# An antibody Fv against an archaeal DUF488 protein

The surface we are looking at is mostly helical, a hydrophobic patch with charged side chains around it, joined by a short loop and the protein's N-terminus. It belongs to a DUF488 domain-containing protein from a Candidatus Bathyarchaeota archaeon.

Here is the target: MVKVYTIGYAEREISDFINILKKHNVTVLVDIRRFPKSKYPAFEKENLKSILKKNGLKYVFLGESLGGFVKGGYEKYMKTQKFRDGFKVLLDLIEKETVMLMCREKKAKYCHRRFIANLLEKLGVKVIHL

And here is the starting Fv: VH: QVQLQESGPGLVKPSETLSLTCTVSGFSVSDYKLHWVRQAPGKGLEWLGVINPVELTNYNTPFTSRLTISVDTSKNQFSLKLSSVTAADTAVYYCARLHGTTIDHWGQGTLVTVSS VL: EIVLTQSPDFQSVTPKEKVTITCRASQSIGDNLHWYQQKPDQSPKLLIKHVSTLESGIPSRFSGSGSGTDFTLTINSLEAEDAATYYCQQIRVRSATFGQGTKLEIK

This is the structural model for those sequences.
């Protein structure tokens, strides 16, 4: 069965975050934050990308297409071509890699990743929220 | 009760477009991956393609240039169009629903004959 | 592209016999292998999902085994109603493939 992991970086040190990725044999982190910034420097987009590269992990930013904070709500946004284009890229990664989706929130239910996870499960992908 | 039912013309002329509709009940077309599969007389099952809840499609390689799968959420239907048909496209056509990781429900199938 | 090759293409069988059908994938598909039964003039019916998990309502005489590239469907004590064509199938996120089928006939 194809698997995808999701994670939020809130309340996690960067070293623990990397260990979780390695524990699950993740090969690519997919950042789905609309605004990939953080008061914690390690989770700022460019810093996070560099840290992952040093640990043999790939980083892909899909926040422009799959990010939250969309007008009219995320479920309506999921019907747009912009979402569809980003989701196609995500499906391509899932076929080739062990994927972890990341946003900030500790729990998936408070994050737009819950909608992406729900869609993936409708496609026969097992989603594991860490 | 989950049901799928194919409908459309049983006879199509060569070079024209084969057009079928699958009407479903007991679920929404927007919640599942939806497949088209065909079976030529005396032959095995052949997967044609799929459409997912965000209307992304994938087609079996031989059909990429001729096949269109679409959904009409307001009518709770999804459709197949196969252009430039020949006698080799004569088959029973099935619509089918993926639930979880497998196809769990099939339509009855409809025979489409391609003949002058 | 993943190709599924079944063996045999057809088999004439006697009730109460043990019947074995094989399916070989052209590359490893893990446990993403499912089995369908199709009786004459009927739609296919799911028998077994993920190699060995029986679908609800399927008799326990059906079982599945294997992994990677080599898979087997077994009917432990054939009944007359089991005369049908059997297909293995793989489904990935964006594709699906059927084997060519194995027809079982009584006698």

Every structure and outcome here is computed, and none is backed by experiment. Numbering runs sequentially along each chain. Binder residues carry VH or VL, and the rest are the target's. Each design builds on the current lead, initially the starting Fv.

## VH Pro53Leu

We begin in CDR-H2, where VH Pro53 rests against Leu119, Lys122 and Leu123. If leucine goes in, the target is predicted to find a far looser partner. The model cannot place this Fv reliably; perhaps the loop needs proline's compact, rigid ring.

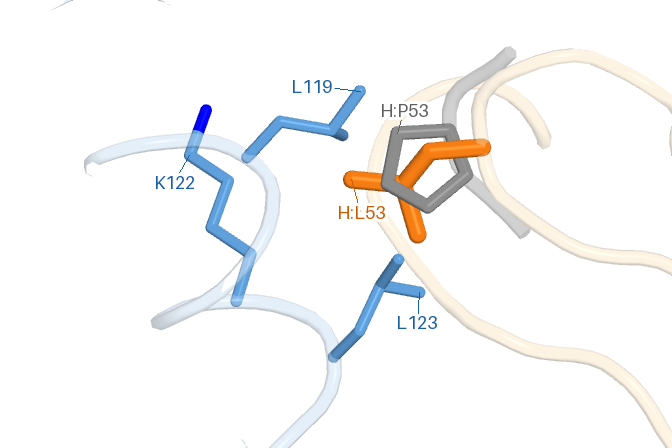
VH Pro53Leu, with the old side chain gray, the new one orange, and target Leu119, Lys122 and Leu123 blue. Dashes in these pictures mark polar contacts in a single prediction; the text follows the consensus of the predictions, so the two can differ.

## VH Thr101Leu

In CDR-H3, VH Thr101 lies on Gly124. For predicted binding, a swap to leucine is very harmful. No dependable pose emerges, and a longer side chain may fit poorly so near the target's backbone.

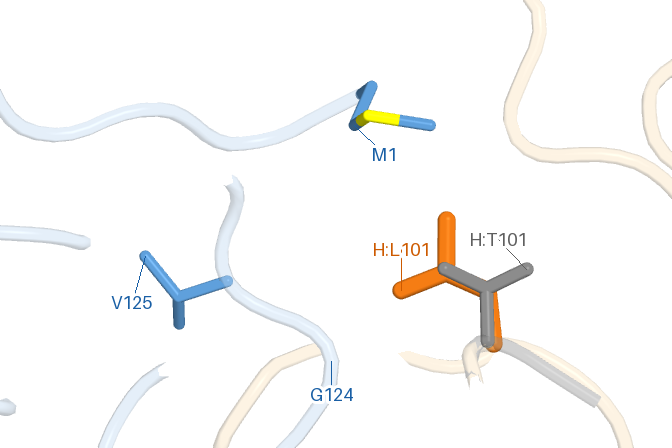
VH Thr101Leu beside target Met1, Gly124 and Val125.

## VH Val54Arg

VH Val54 nestles among Phe83, Phe87 and Leu119, its backbone hydrogen-bonded to Arg84. Where arginine replaces it, modelled affinity falls steeply. The binding mode becomes uncertain, plausibly because a long, charged side chain suits this hydrophobic patch badly.

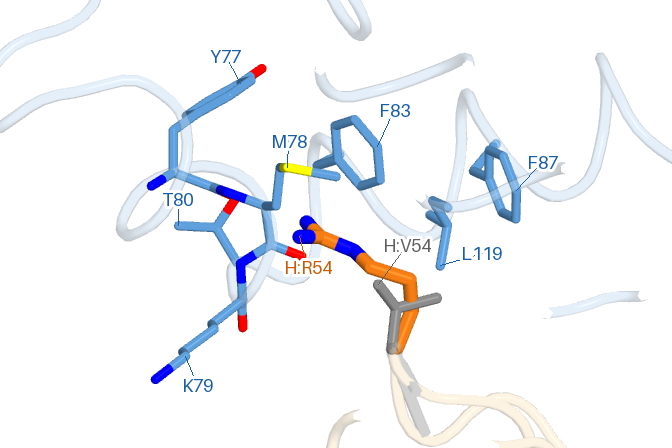
VH Val54Arg laid onto the earlier pose, near target Met78, Phe83, Phe87 and Leu119.

## VH Val54Tyr

Now the same valine, facing the same patch, becomes tyrosine. The predicted verdict is a large loss. Again there is no trustworthy pose, and since tyrosine is uncharged, size looks like a shared problem.

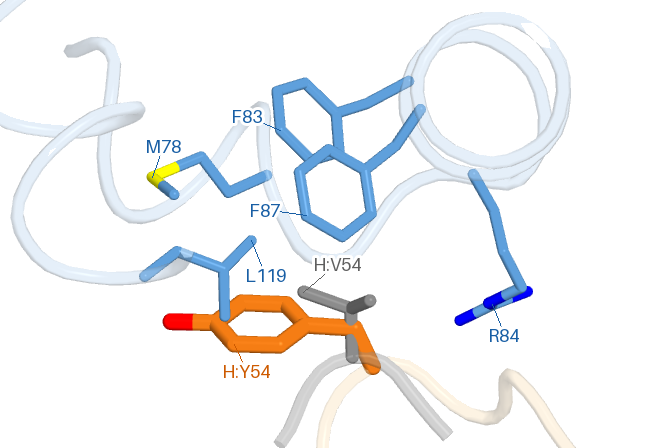
VH Val54Tyr with target Phe83, Arg84, Phe87 and Leu119.

## VH Glu55Gly

Next door, VH Glu55 only grazes Arg84. Should it become glycine, recognition is expected to continue about unaltered. Glycine also grazes Arg84, while VL Asn32 picks up Met1. The glutamate side chain seems to contribute little, and the starting Fv remains the current lead.

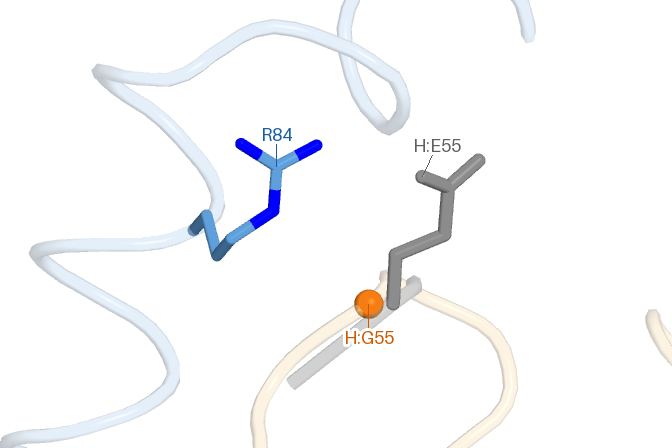
VH Glu55Gly next to target Arg84.

## VH Gly100Lys

VH Gly100, in CDR-H3, brushes Leu123 and Gly124. Relative to the current lead, lysine seems to favor complex formation in the model. Its backbone hydrogen-bonds to that of Gly124, while VL Arg94 leaves Leu91. The benefit may come from how the loop sits, since lysine forms no salt bridge. We carry this swap forward.

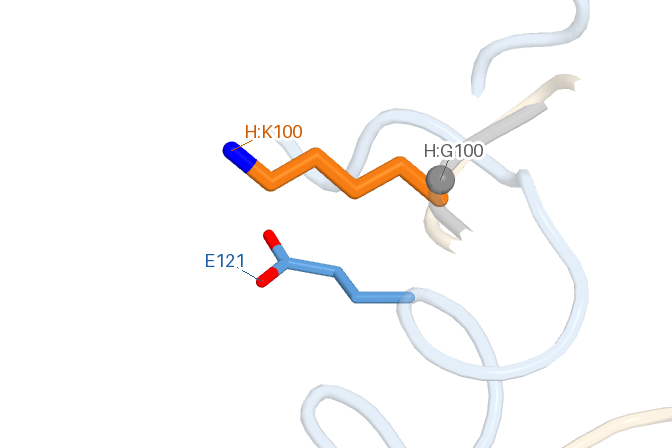
VH Gly100Lys with target Glu121.

## VH Lys100Trp

Take that lysine, with its backbone bond to Gly124. If tryptophan replaces it, we expect a much looser partner for the target. The bond survives, VH Glu55 pairs with Arg84, and VL Arg92 reaches Glu95, but VL Arg94 nears the similarly charged Lys88. These mixed changes don't explain so large a drop. Lysine stays.

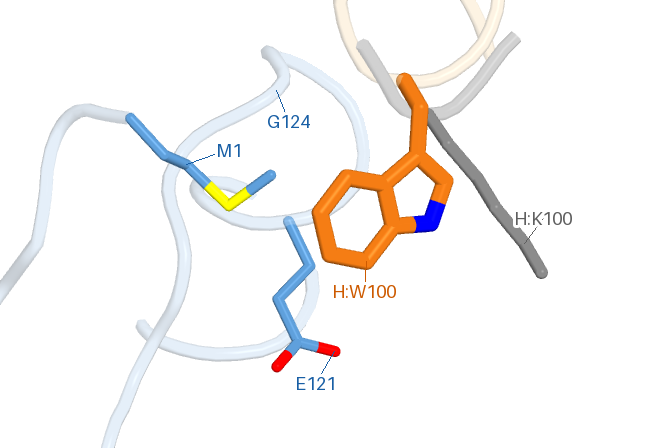
VH Lys100Trp near target Met1, Glu121 and Gly124.

## VH Thr101Gln

We return to VH Thr101, on Gly124, and try glutamine. For computed binding, the swap is harmful. Yet glutamine touches Met1 and Gly124 and hydrogen-bonds to the latter's backbone. As with leucine, extra length may carry a cost, though the contacts don't reveal it.

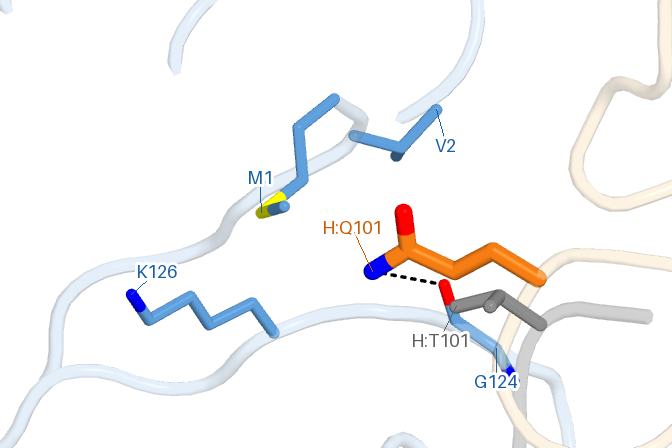
VH Thr101Gln among target Met1, Val2, Gly124 and Lys126.

## VH Asp31Trp and VL Asn32Ala

VH Asp31 forms a salt bridge with Lys122, and VL Asn32 hydrogen-bonds to the backbone of Met1. Where they become tryptophan and alanine, predicted affinity plunges. The complex has no convincing pose. Neither replacement can reproduce the old polar interaction, but we cannot divide the blame.

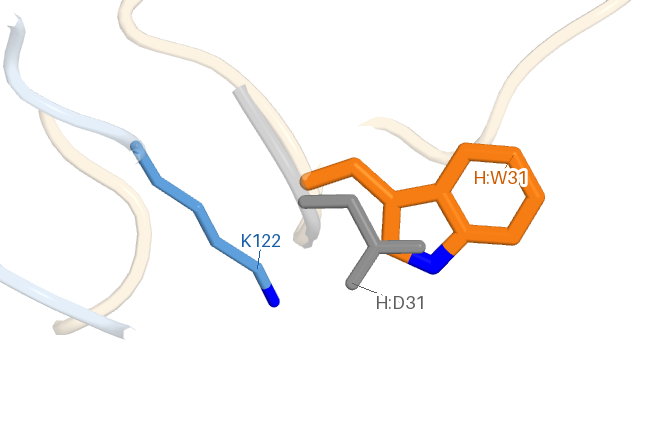
VH Asp31Trp facing target Lys122.

## VH Val54Trp

This design puts tryptophan in place of VH Val54, against Phe83, Phe87 and Leu119. The computed verdict is a heavy loss. Tryptophan reaches Met78 and Lys79 but gives up Phe87. VH Pro53 comes off Leu119 and Lys122, and VH Asp31 loses its salt bridge. Even hydrophobic bulk appears to pry the neighbors away.

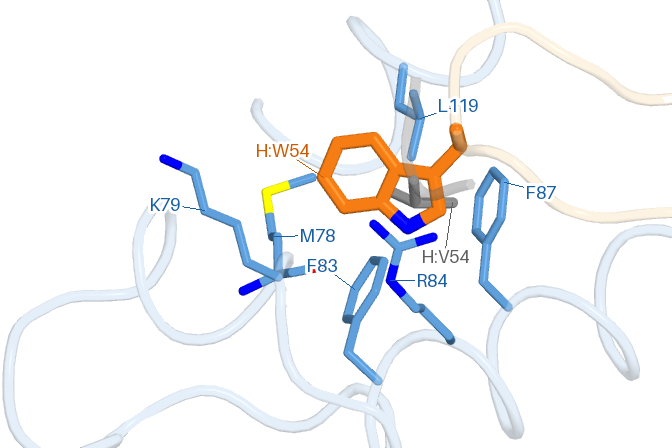
VH Val54Trp with target Met78, Lys79, Phe83, Phe87 and Leu119.

## VH Lys33Gln

In CDR-H1, VH Lys33 leans on Leu123 and hydrogen-bonds to its backbone. Should it become glutamine, recognition is predicted to improve. Glutamine keeps the packing without the bond. VH Leu98 replaces VH Pro53 on Leu123, VH Val54 gains Met78, and VH Thr101 gains Met1. A shorter, neutral side chain may be easier to bury beside leucine. This design becomes the current lead.

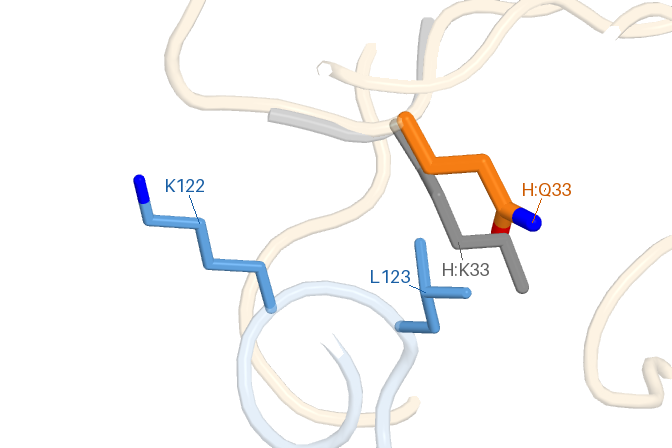
VH Lys33Gln beside target Lys122 and Leu123.

## VH Pro53Thr

VH Pro53 now sits on Leu119 and Lys122. Against the current lead, threonine seems to strongly disfavor the modelled complex. It merely skims Leu119 and Leu123, the VH Asp31 salt bridge breaks, and VH Val54 loses Met78 and Phe83. With leucine also faring badly, proline probably holds this loop in shape.

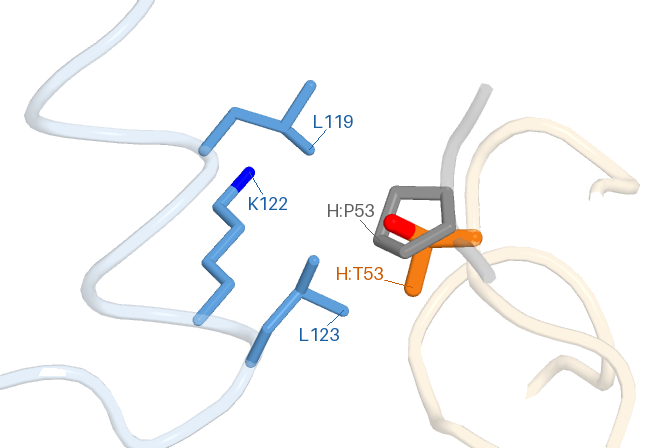
VH Pro53Thr against target Leu119, Lys122 and Leu123.

## VH Glu55Asn and VH Leu56Gln

VH Glu55 hardly meets Arg84, whereas VH Leu56 lies along Arg84 and Lys88. If asparagine and glutamine go in, the target is predicted to find a far looser partner. Asparagine stays marginal, glutamine bonds to the Arg84 backbone but leaves Lys88, and VH Val54 loses Met78 and Phe83. Since glycine was tolerated at VH 55, losing leucine is the likelier cause, though that swap is never tested alone.

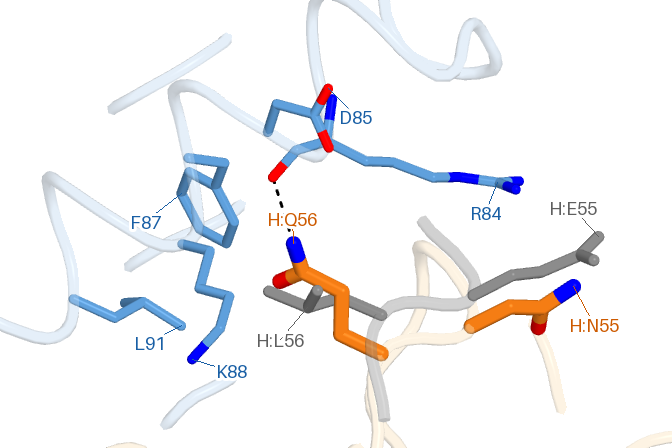
VH Glu55Asn and VH Leu56Gln near target Arg84, Phe87 and Lys88.

## VH Asn52Met and VL Arg92His

VH Asn52 lightly touches Phe87, Leu91 and Leu123, while VL Arg92 makes a salt bridge with Glu95. For modelled binding, swapping in methionine and histidine is very harmful. Methionine settles on Leu123, histidine touches Glu95 without the bridge, and VH Val54 loses Met78 and both phenylalanines. Crowding, the lost charge or both could be responsible.

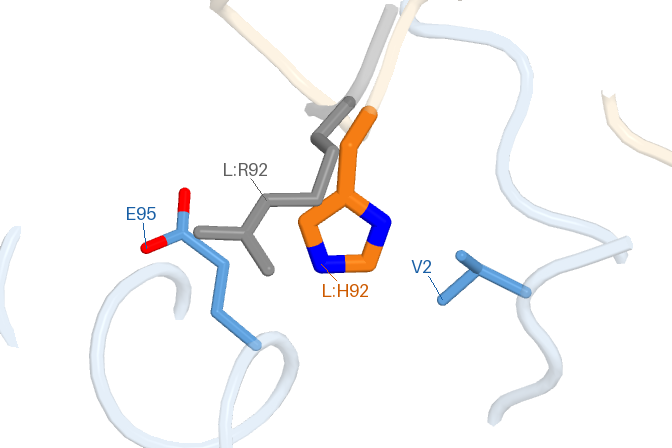
VL Arg92His with target Val2 and Glu95.

## VH Tyr32His and VH Lys100Gly

VH Tyr32 has no lasting target contact, and VH Lys100 has its backbone bond to Gly124. Where they become histidine and glycine, predicted affinity climbs. Histidine makes no steady contact either, and glycine keeps the bond, which evidently doesn't require lysine. Among other shifts, VL Arg94 moves away from Lys88 and takes over the Glu95 salt bridge from VL Arg92. Better charge pairing may explain the gain, but neither swap can claim it alone. Both enter the current lead.

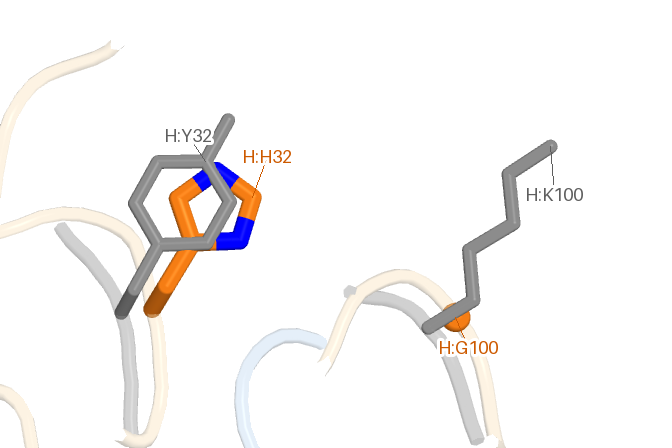
VH Tyr32His and VH Lys100Gly, with no target residue close enough to draw.

## VH Ser30Glu and VL Arg94Leu

VH Ser30 just reaches Lys122, while VL Arg94 covers Leu91 and forms salt bridges with Asp92 and Glu95. They become glutamate and leucine. The predicted verdict is a large loss. Glutamate stays peripheral, and leucine keeps the packing without the bridges. New contacts elsewhere don't compensate, so we suspect the missing positive charge, although the swaps aren't separated.

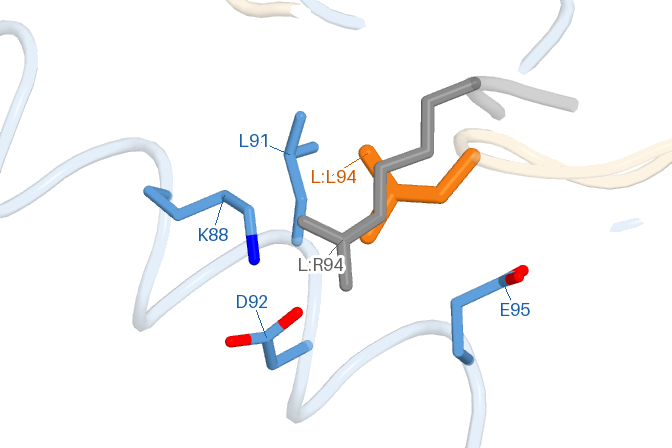
VL Arg94Leu among target Lys88, Leu91, Asp92 and Glu95.

## VH Tyr32His and VH Lys33Gln together

Our best design overall is this one: VH: QVQLQESGPGLVKPSETLSLTCTVSGFSVSDHQLHWVRQAPGKGLEWLGVINPVELTNYNTPFTSRLTISVDTSKNQFSLKLSSVTAADTAVYYCARLHGTTIDHWGQGTLVTVSS VL: EIVLTQSPDFQSVTPKEKVTITCRASQSIGDNLHWYQQKPDQSPKLLIKHVSTLESGIPSRFSGSGSGTDFTLTINSLEAEDAATYYCQQIRVRSATFGQGTKLEIK

With VH 100 back to glycine, it differs from the start only by VH Tyr32His and VH Lys33Gln. Its predicted binding is far better, and its interface is modelled with confidence.

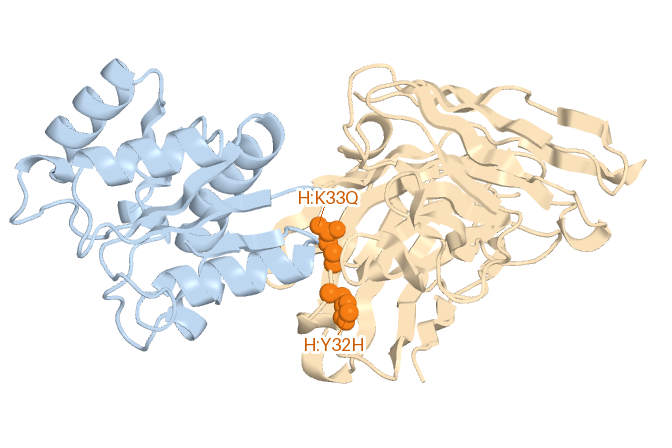
The final complex, target pale blue and binder pale orange, with the changed side chains as orange spheres.

So what does this target want? The predictions favor a compact, hydrophobic CDR-H2, with proline at VH 53, valine at VH 54 against Phe83 and Phe87, and probably leucine at VH 56. They prefer neutral glutamine to lysine at VH 33 beside Leu123. At Gly124 they favor a backbone bond from VH 100 and a small threonine at VH 101.

Around the edge, paired swaps suggest keeping complementary polar groups: VH Asp31 for Lys122, VL Arg94 for Asp92 and Glu95, and VL Asn32 for the Met1 backbone. The predictions argue against bulk at VH 54, tryptophan at VH 100 and longer side chains at VH 101, even when these add contacts.